# Design review: a minibinder for a Pseudonocardiaceae protein-tyrosine-phosphatase

The starting design is a 66-residue, three-helix minibinder modelled against a protein-tyrosine-phosphatase from Pseudonocardiaceae.

Target sequence: MHLCFVSGTDTCRSPMAALVAGEYLSRAGLRDRVRVTSAGIGPTTPGAPADRRATEALAHRGYPVGHVATLLAPDHHAATVLLAMDQAQASALRRIVVCAPKVRLLREFDPAAPEPPEIPDPFYGCPAQFREVLTMIEATMPTLVTWVESRLGTELTI

Starting binder: SRVLDMPPADYSEAEFLELARLAYAQFLEDNGDHAPPEKTFEDFAEQLRRSPAIRQRWHDELREQQ

Co-folded model of the target and the binder:
């Protein structure tokens, strides 16, 4: 199974999402069965670190840090699911991938999310906006992990 | 500016755009020639529309400079 988190530059929202998901999957004992990647669909500088504000928010809550920005590539198109941050990114992904139903908004996995279930871009904000985004990502994780467990059970029985 | 003396929650479209122009000019000044090319005025304004918290951040920052 492969989860791919997608944002514009792979420096703010998608690195936080991938690092948080990796930690939640590890705590659920699923780390060895689920590949987690992130990628940028917009202007991406390959090799760039996560934004310092994203790294600080992650570190303060005890998540792993360390990130290398990656351009969206054919390997990511083959992911089990592509998890976009907002509708613009989801729309762009659906024009590229063959199986459009594989593209979902990450915040769809938060039952309390507003409509549309987007994660806002924190770039123009203060560190508090990065902490808010991290909280939004965390709120998706219980449902996302349950969905992954269900899909792994189905994949193993097929 | 008049928009800096009122809460952003009460803005008309014209007042919002006035804030967005002032804030974007400050964003460019803060970043100089290092602003990423994809961080256009249109991108900036869209994010301000979608985030009351980011809008409030720029209102307060510009007001402190008065």
């Amino acid at each position: 199974m492969h989860l791919c988190f997608v944002s514009g530059t792979d420096t703010c929202r998608s690195p936080m999402a991938a690092l948080v998901a990796g930690e939640y999957l590890s705590r659920a004992g699923l780390r060895d069965r689920v590949r987690v990647t992130s990628a940028g669909i917009g202007p991406t500088t390959p090799g760039a670190p996560a934004d310092r504000r994203a790294t600080e928010a992650l570190a303060h809550r005890g998540y792993p840090v360390g990130h290398v920005a990656t351009l969206l590539a054919p390997d990511h198109h083959a992911a089990t699911v592509l998890l976009a941050m907002d509708q613009a990114q989801a729309s762009a992904l659906r024009r590229i991938v063959v199986c459009a139903p594989k593209v979902r908004l990450l915040r769809e996995f938060d039952p309390a999310a507003p409509e549309p279930p987007e994660i806002p871009d924190p770039f123009y904000g203060c560190p508090a906006q990065f902490r808010e985004v991290l909280t939004m990502i965390e709120a998706t994780m219980p449902t996302l992990v349950t969905w992954v467990e269900s899909r792994l059970g189905t994949e193993l029985t097929i | 500016s008049r928009v800096l003396d009122m809460p952003p929650a009460d803005y008309s479209e014209a007042e919002f755009l006035e804030l967005a122009r002032l804030a974007y000019a400050q964003f460019l000044e803060d970043n100089g020639d290092h602003a990423p090319p994809e961080k256009t005025f249109e991108d900036f304004a869209e994010q301000l529309r979608r985030s009351p918290a980011i809008r409030q951040r720029w209102h307060d920052e510009l007001r402190e400079q008065q």

The binder sits on a target loop carrying two aromatic residues, F123 and Y124. Binder F27, in helix 1, rests on F123, and the binder's loop residue K39 lies against both rings. Q47 in helix 2 contacts target Y124, while W58 in helix 3 hydrogen-bonds to that tyrosine's backbone.

All structures and binding effects here come from computation, not measurement. Each step changes the parent, meaning the best design so far.

## 1. F27Y

This change adds a hydroxyl to the helix 1 ring that rests on target F123. The binder ends up with far worse predicted binding, and the parent stays. No reliable pose emerges, but the hydroxyl may lack room or a polar partner.

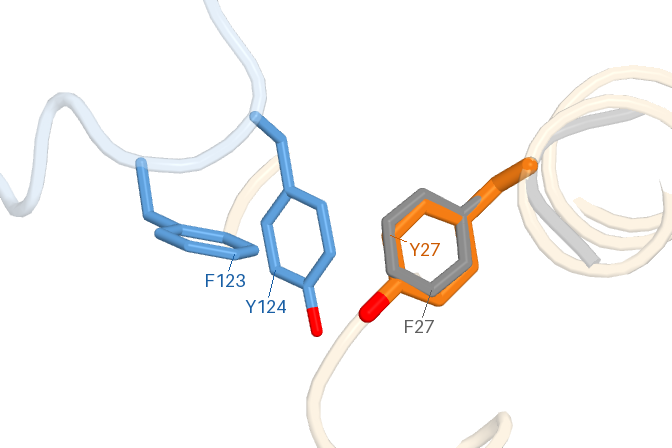
F27Y beside target F123 and Y124, with the old side chain gray, the new one orange and target residues blue. Throughout, dashed lines are the polar contacts of just the one model drawn; the text follows the consensus of the predictions, so the two can differ.

## 2. I54Y and R57Q

In helix 3, I54 grazes target Y124, G125 and Q129, and R57 grazes C126. Together the changes render the binder less sticky in the model and are dropped.

Y54 lies against target Y124 and G125 and hydrogen-bonds to the D121 backbone. Q57 bonds to target Q129, and the binder's E29 and D30 backbones bond to target R52. These added contacts do not explain the loss.

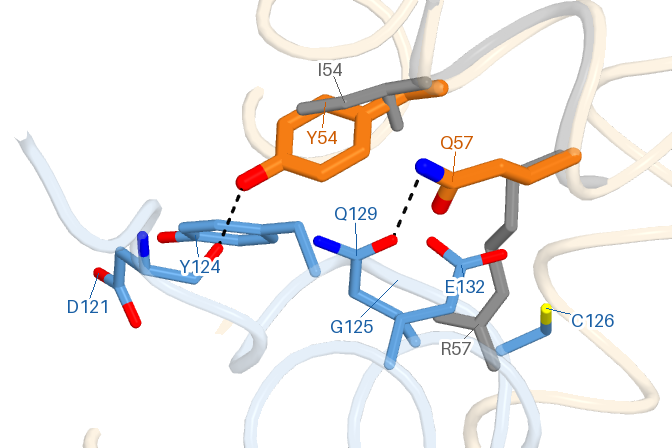
I54Y and R57Q with target D121, Y124, G125, C126, Q129 and E132.

## 3. Q47K

Q47 in helix 2 leans on target Y124. The predicted verdict on lysine here is a roughly equivalent binder, so the parent stays. K47 keeps the contact, probably because either side chain can lay its methylene groups against the ring.

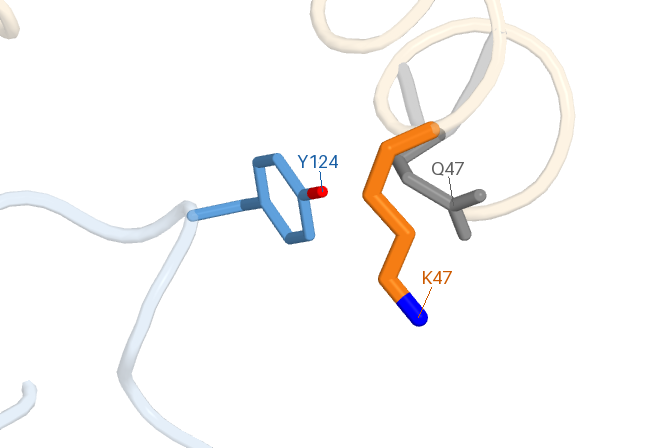
Q47K beside target Y124.

## 4. F44L

F44 in helix 2 only brushes target Y124. If it becomes leucine, the binder is expected to bind far less strongly, and F44 stays. The variant cannot be placed confidently. So large a loss from so light a contact suggests that the ring supports the binder's own structure.

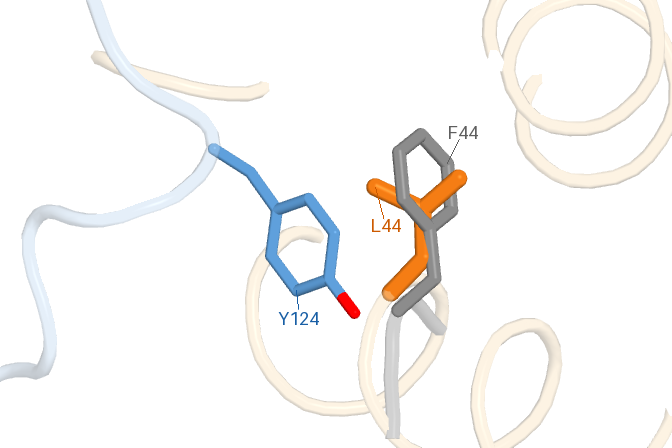
F44L beside target Y124.

## 5. I54K

This change puts a charge in helix 3, where I54 skims target Y124, G125 and Q129. Benchmarked against the parent, the variant ranks about equally for predicted binding and is not kept.

K54 settles against target Y124, and binder N31 gains a hydrogen bond to target R53, while binder K39 leaves F123. The gains and loss may cancel.

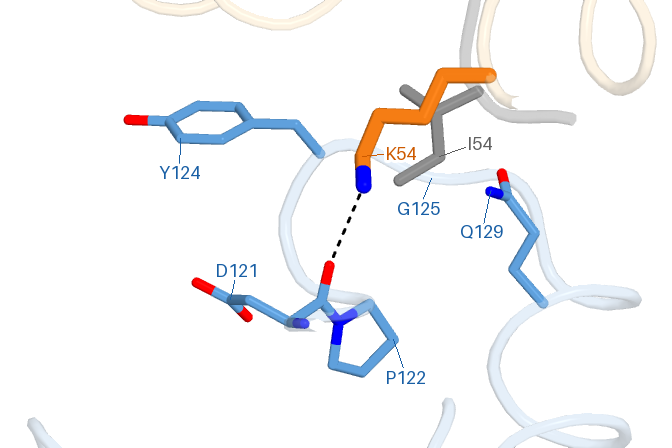
I54K with target D121, P122, Y124, G125 and Q129.

## 6. F44M

Methionine replaces the helix 2 ring at the edge of target Y124. The binder ends up far worse in predicted binding, so the parent stands. With no dependable pose, the reason is uncertain, but a flexible chain may be a poor substitute for a broad, rigid ring.

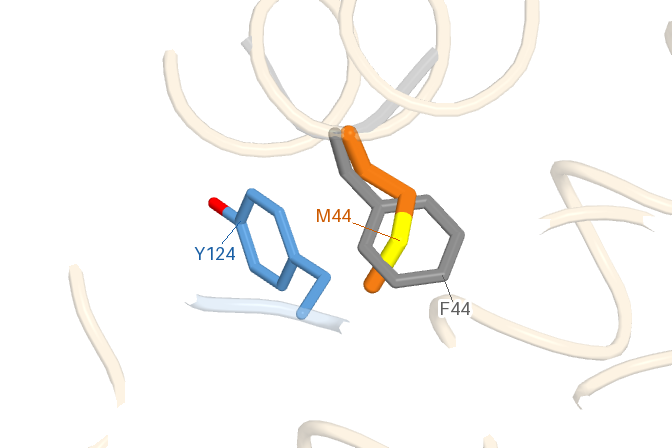
F44M beside target Y124.

## 7. F44M and I54N

Binder F44 and I54 both lightly touch target Y124, and I54 also reaches G125 and Q129. The pair of changes makes the modelled binder less sticky and is dropped. The loss is milder than with F44M alone, but no trustworthy pose is available to show why.

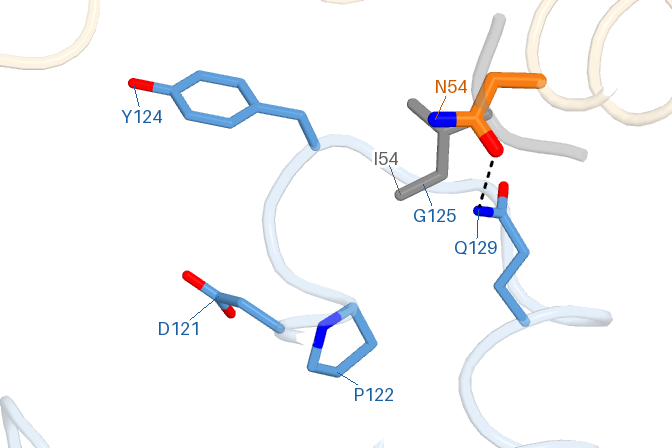
I54N with target D121, P122, Y124, G125 and Q129.

## 8. K39Y and R57V

The binder's loop residue K39 spans target F123 and Y124, while R57 in helix 3 brushes C126. The computed verdict is an impaired binder, and neither change is kept.

Y39 contacts only F123, and V57 rests on target Q129. Losing the Y124 contact may matter, although this step cannot separate the two changes.

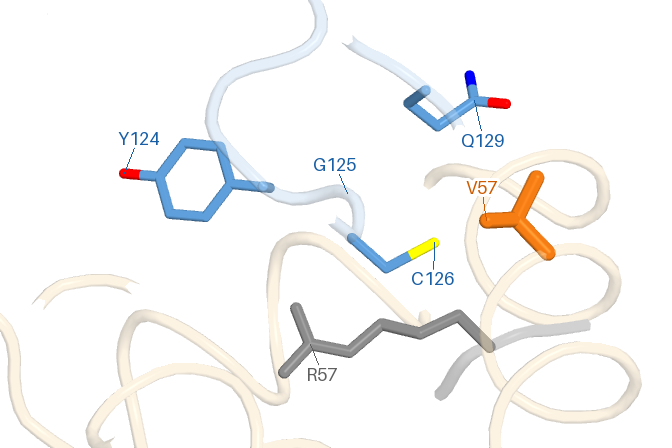
R57V with target Y124, G125, C126 and Q129.

## 9. W58A

W58 in helix 3 hydrogen-bonds to the backbone of target Y124. If it is cut back to alanine, the binder is predicted to hold far less strongly, so W58 stays. The model finds no convincing placement, plausibly because both a hydrogen-bond donor and a large packing surface are gone.

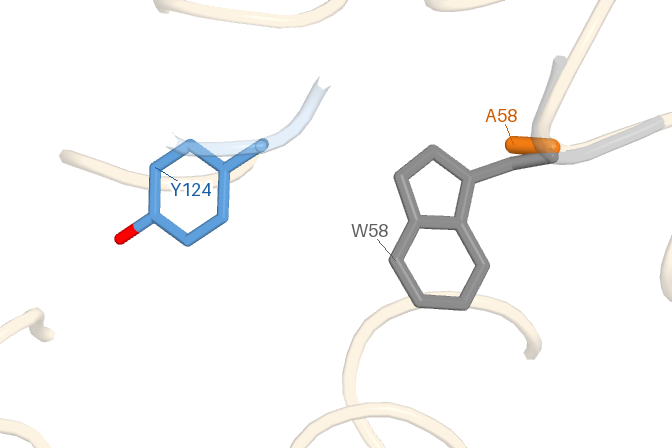
W58A beside target Y124.

## 10. N31M

N31 in helix 1 has no consistent contact with the target. Against the parent, the methionine variant ranks higher for predicted binding and becomes the new parent.

M31 reaches target R53 and F123. Its long nonpolar side chain probably suits the arginine's hydrocarbon stem and the phenyl ring, extending the patch around binder F27.

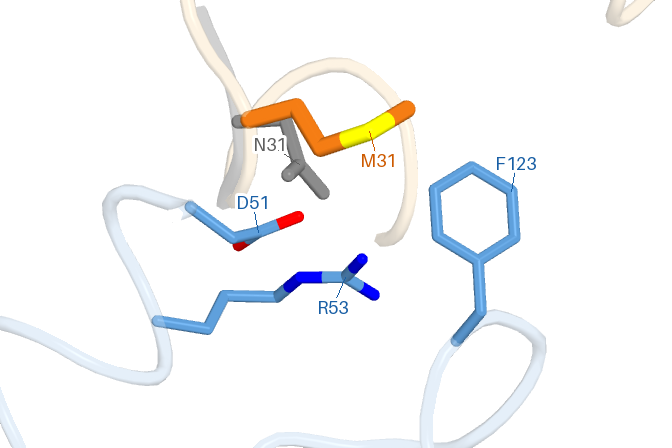
N31M with target D51, R53 and F123.

## 11. F44I

Isoleucine takes the helix 2 position where F44 grazes target Y124. Predicted binding ends up far worse, and the change is dropped. The pose is again unreliable. Branching near the backbone may strain the helix, but the missing ring is what this variant shares with leucine and methionine.

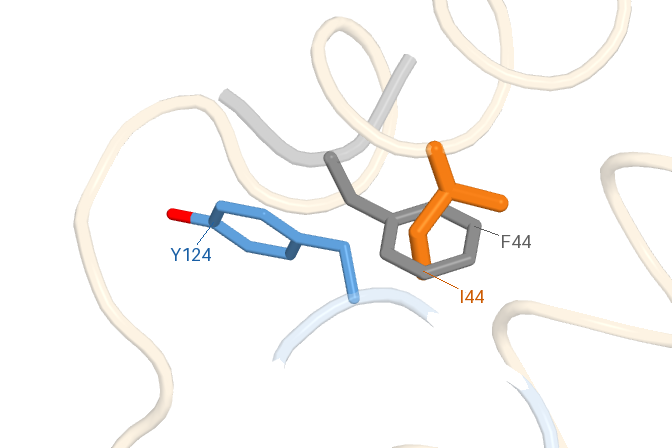
F44I beside target Y124.

## 12. H34Q and R57G

The binder's loop residue H34 makes no lasting target contact. In this parent, R57 in helix 3 lies on target Q129 and forms a salt bridge with E132. The changes render the binder far stickier in the prediction, and both carry forward.

Q34 hydrogen-bonds to the backbones of target A50 and R52 and fits against D51 and R52. G57 gives up the salt bridge and only skims C126 and Q129. Binder P36 now meets target F123, and the binder's A53 backbone bonds to target Q129. Glutamine's amide may anchor the loop while glycine lets helix 3 settle closer, but neither change is tested alone.

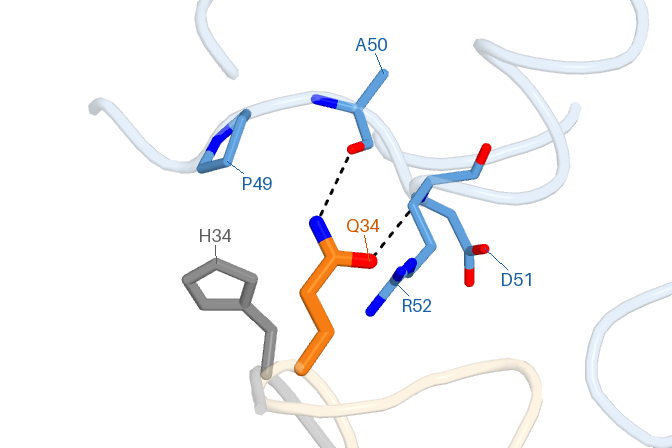
H34Q with target P49, A50, D51 and R52.

## 13. F27W and D43V

F27 in helix 1 now contacts target F123 and Y124, and D43 in helix 2 brushes Y124. The predicted verdict is an improved binder, and both changes enter the parent.

W27 keeps both ring contacts and adds a hydrogen bond to the F123 backbone. V43 still only brushes Y124, while binder K39 gains packing there. The indole NH offers a plausible explanation, though removing the D43 charge may also contribute.

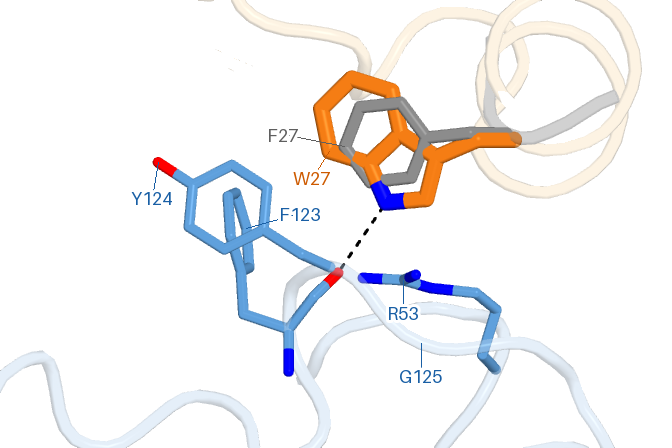
F27W with target R53, F123, Y124 and G125.

## 14. M31D

M31 in helix 1 lies across target R53 and F123. With aspartate here, the binder is expected to bind far less strongly, so M31 stays.

D31 loses that packing and sits near the negative charge of target D51. Binder Q34 loses its bond to target A50 and its packing on D51 and R52. Repulsion and lost packing probably outweigh new contacts from binder E29 to target R52 and from binder V43 to Y124.

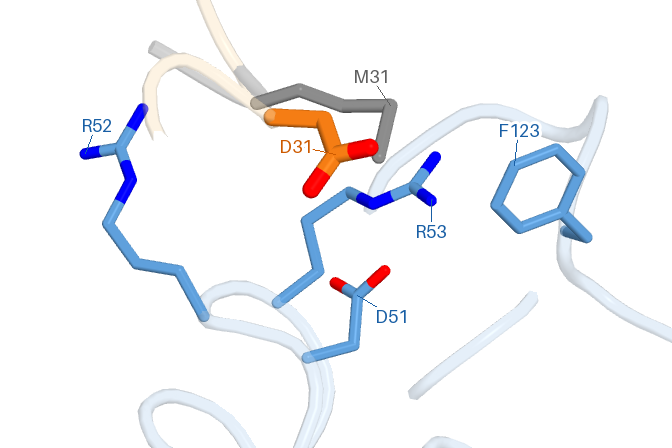
M31D with target D51, R52, R53 and F123.

## 15. W58Y

W58 in helix 3 bonds to the target's Y124 backbone and now also covers G125 and C126. Compared with the parent, the tyrosine variant ranks lower for predicted binding and is set aside.

Y58 retains these contacts and adds a bond to the G125 backbone, so the contacts leave the loss unexplained. The larger indole may simply fill the space better.

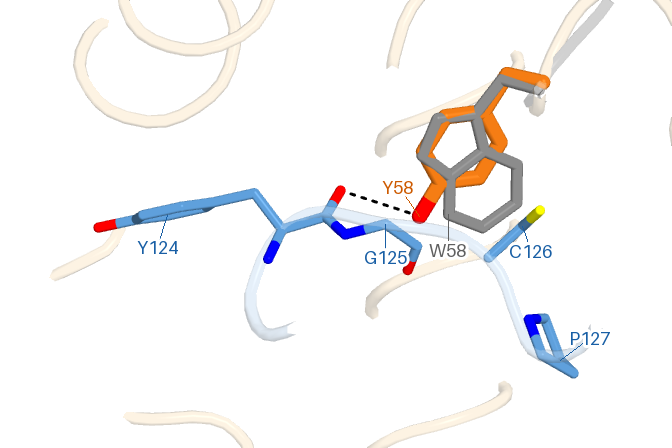
W58Y with target Y124, G125, C126 and P127.

## 16. Q34E and I54Q

Q34 in the binder loop bonds to the target's A50 and R52 backbones and contacts D51, while I54 in helix 3 rests on Y124. With both changed, predicted binding ends up worse, and the parent stays.

E34 keeps its hold on target R52 but loses the A50 bond and brings a like charge near D51. Q54 bonds to the target's D121 backbone and contacts Y124 and Q129. Repulsion would echo step 14, although I54Q may share the cost.

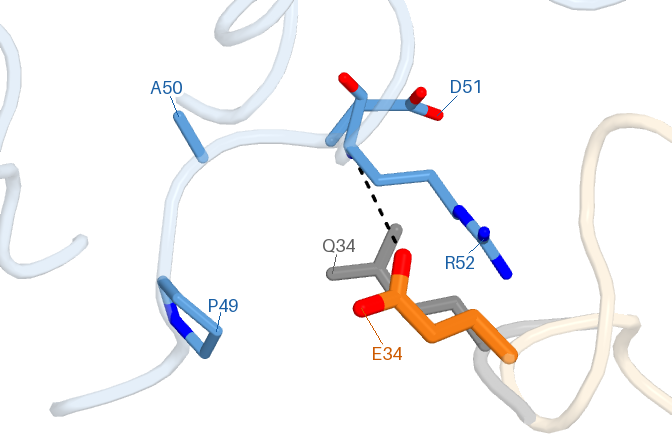
Q34E with target P49, A50, D51 and R52.

## 17. F44L and E61F

F44 in helix 2 now sits against target Y124, and E61 in helix 3 against C126 and P127. The changes leave the modelled binder far less sticky, and neither is kept.

L44 still meets Y124, but F61 contacts only C126. Binder K39 loses its packing on both target rings and its hydrogen bond to Y124, which suggests a disturbance beyond the changed positions.

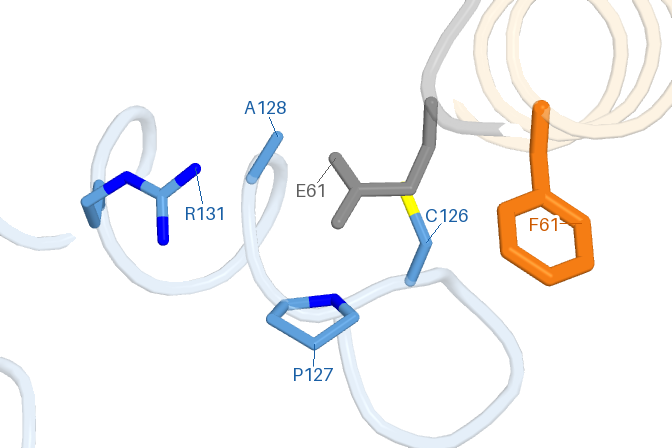
E61F with target C126, P127, A128 and R131.

## 18. F44L

Leucine alone replaces the helix 2 ring lying against target Y124. The computed verdict is an impaired binder, so the parent stands.

Binder L44 and V43 contact Y124, but K39 and I54 no longer pack against it. F44 probably organizes the side chains around that tyrosine. The loss is smaller than in step 17, implying that E61F adds a cost there.

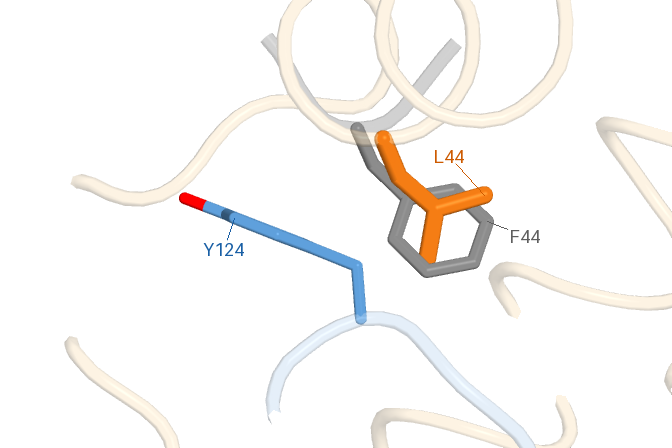
F44L beside target Y124.

## The final design and what the target wants

The best design comes from step 13 and carries F27W, N31M, H34Q, D43V and R57G. Its predicted binding is far better than that of the start, and its interface is modelled with confidence.

Final binder: SRVLDMPPADYSEAEFLELARLAYAQWLEDMGDQAPPEKTFEVFAEQLRRSPAIRQGWHDELREQQ

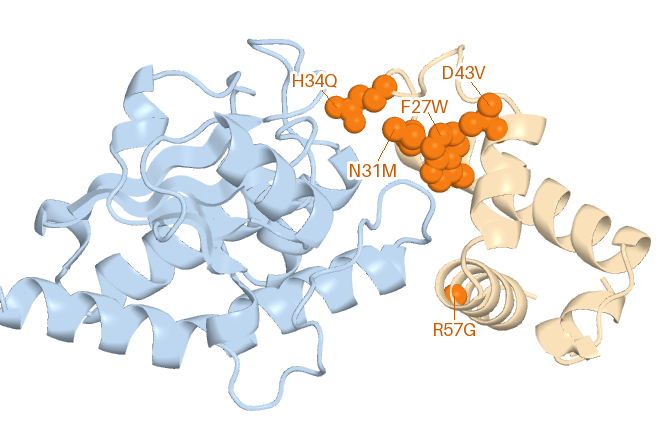
The final complex, with the target pale blue, the binder pale orange and side chains that differ from the start as orange spheres.

The predictions favor a binder that surrounds target F123 and Y124 and hydrogen-bonds to their backbone. Tryptophans at binder positions 27 and 58 supply those bonds along with broad packing surfaces. Phenylalanine is preferred at 44, and P36, K39, Q47 and I54 complete the enclosure, with lysine tolerated at 47 or 54 in the starting design.

Along target A50 to R53, the predictions favor nonpolar methionine at binder position 31 and a neutral amide at 34. Along target C126 to Q129, they favor keeping binder E61 and accommodate glycine at 57. The support for Q34 with G57, and for W27 with V43, comes from paired changes.

The changes to avoid, by these predictions, are acidic side chains near target D51, aliphatic replacements for binder F44, smaller residues at 58 and tyrosine at 27. Extra hydrogen bonds alone are a poor guide, since several variants gain them and still lose predicted binding.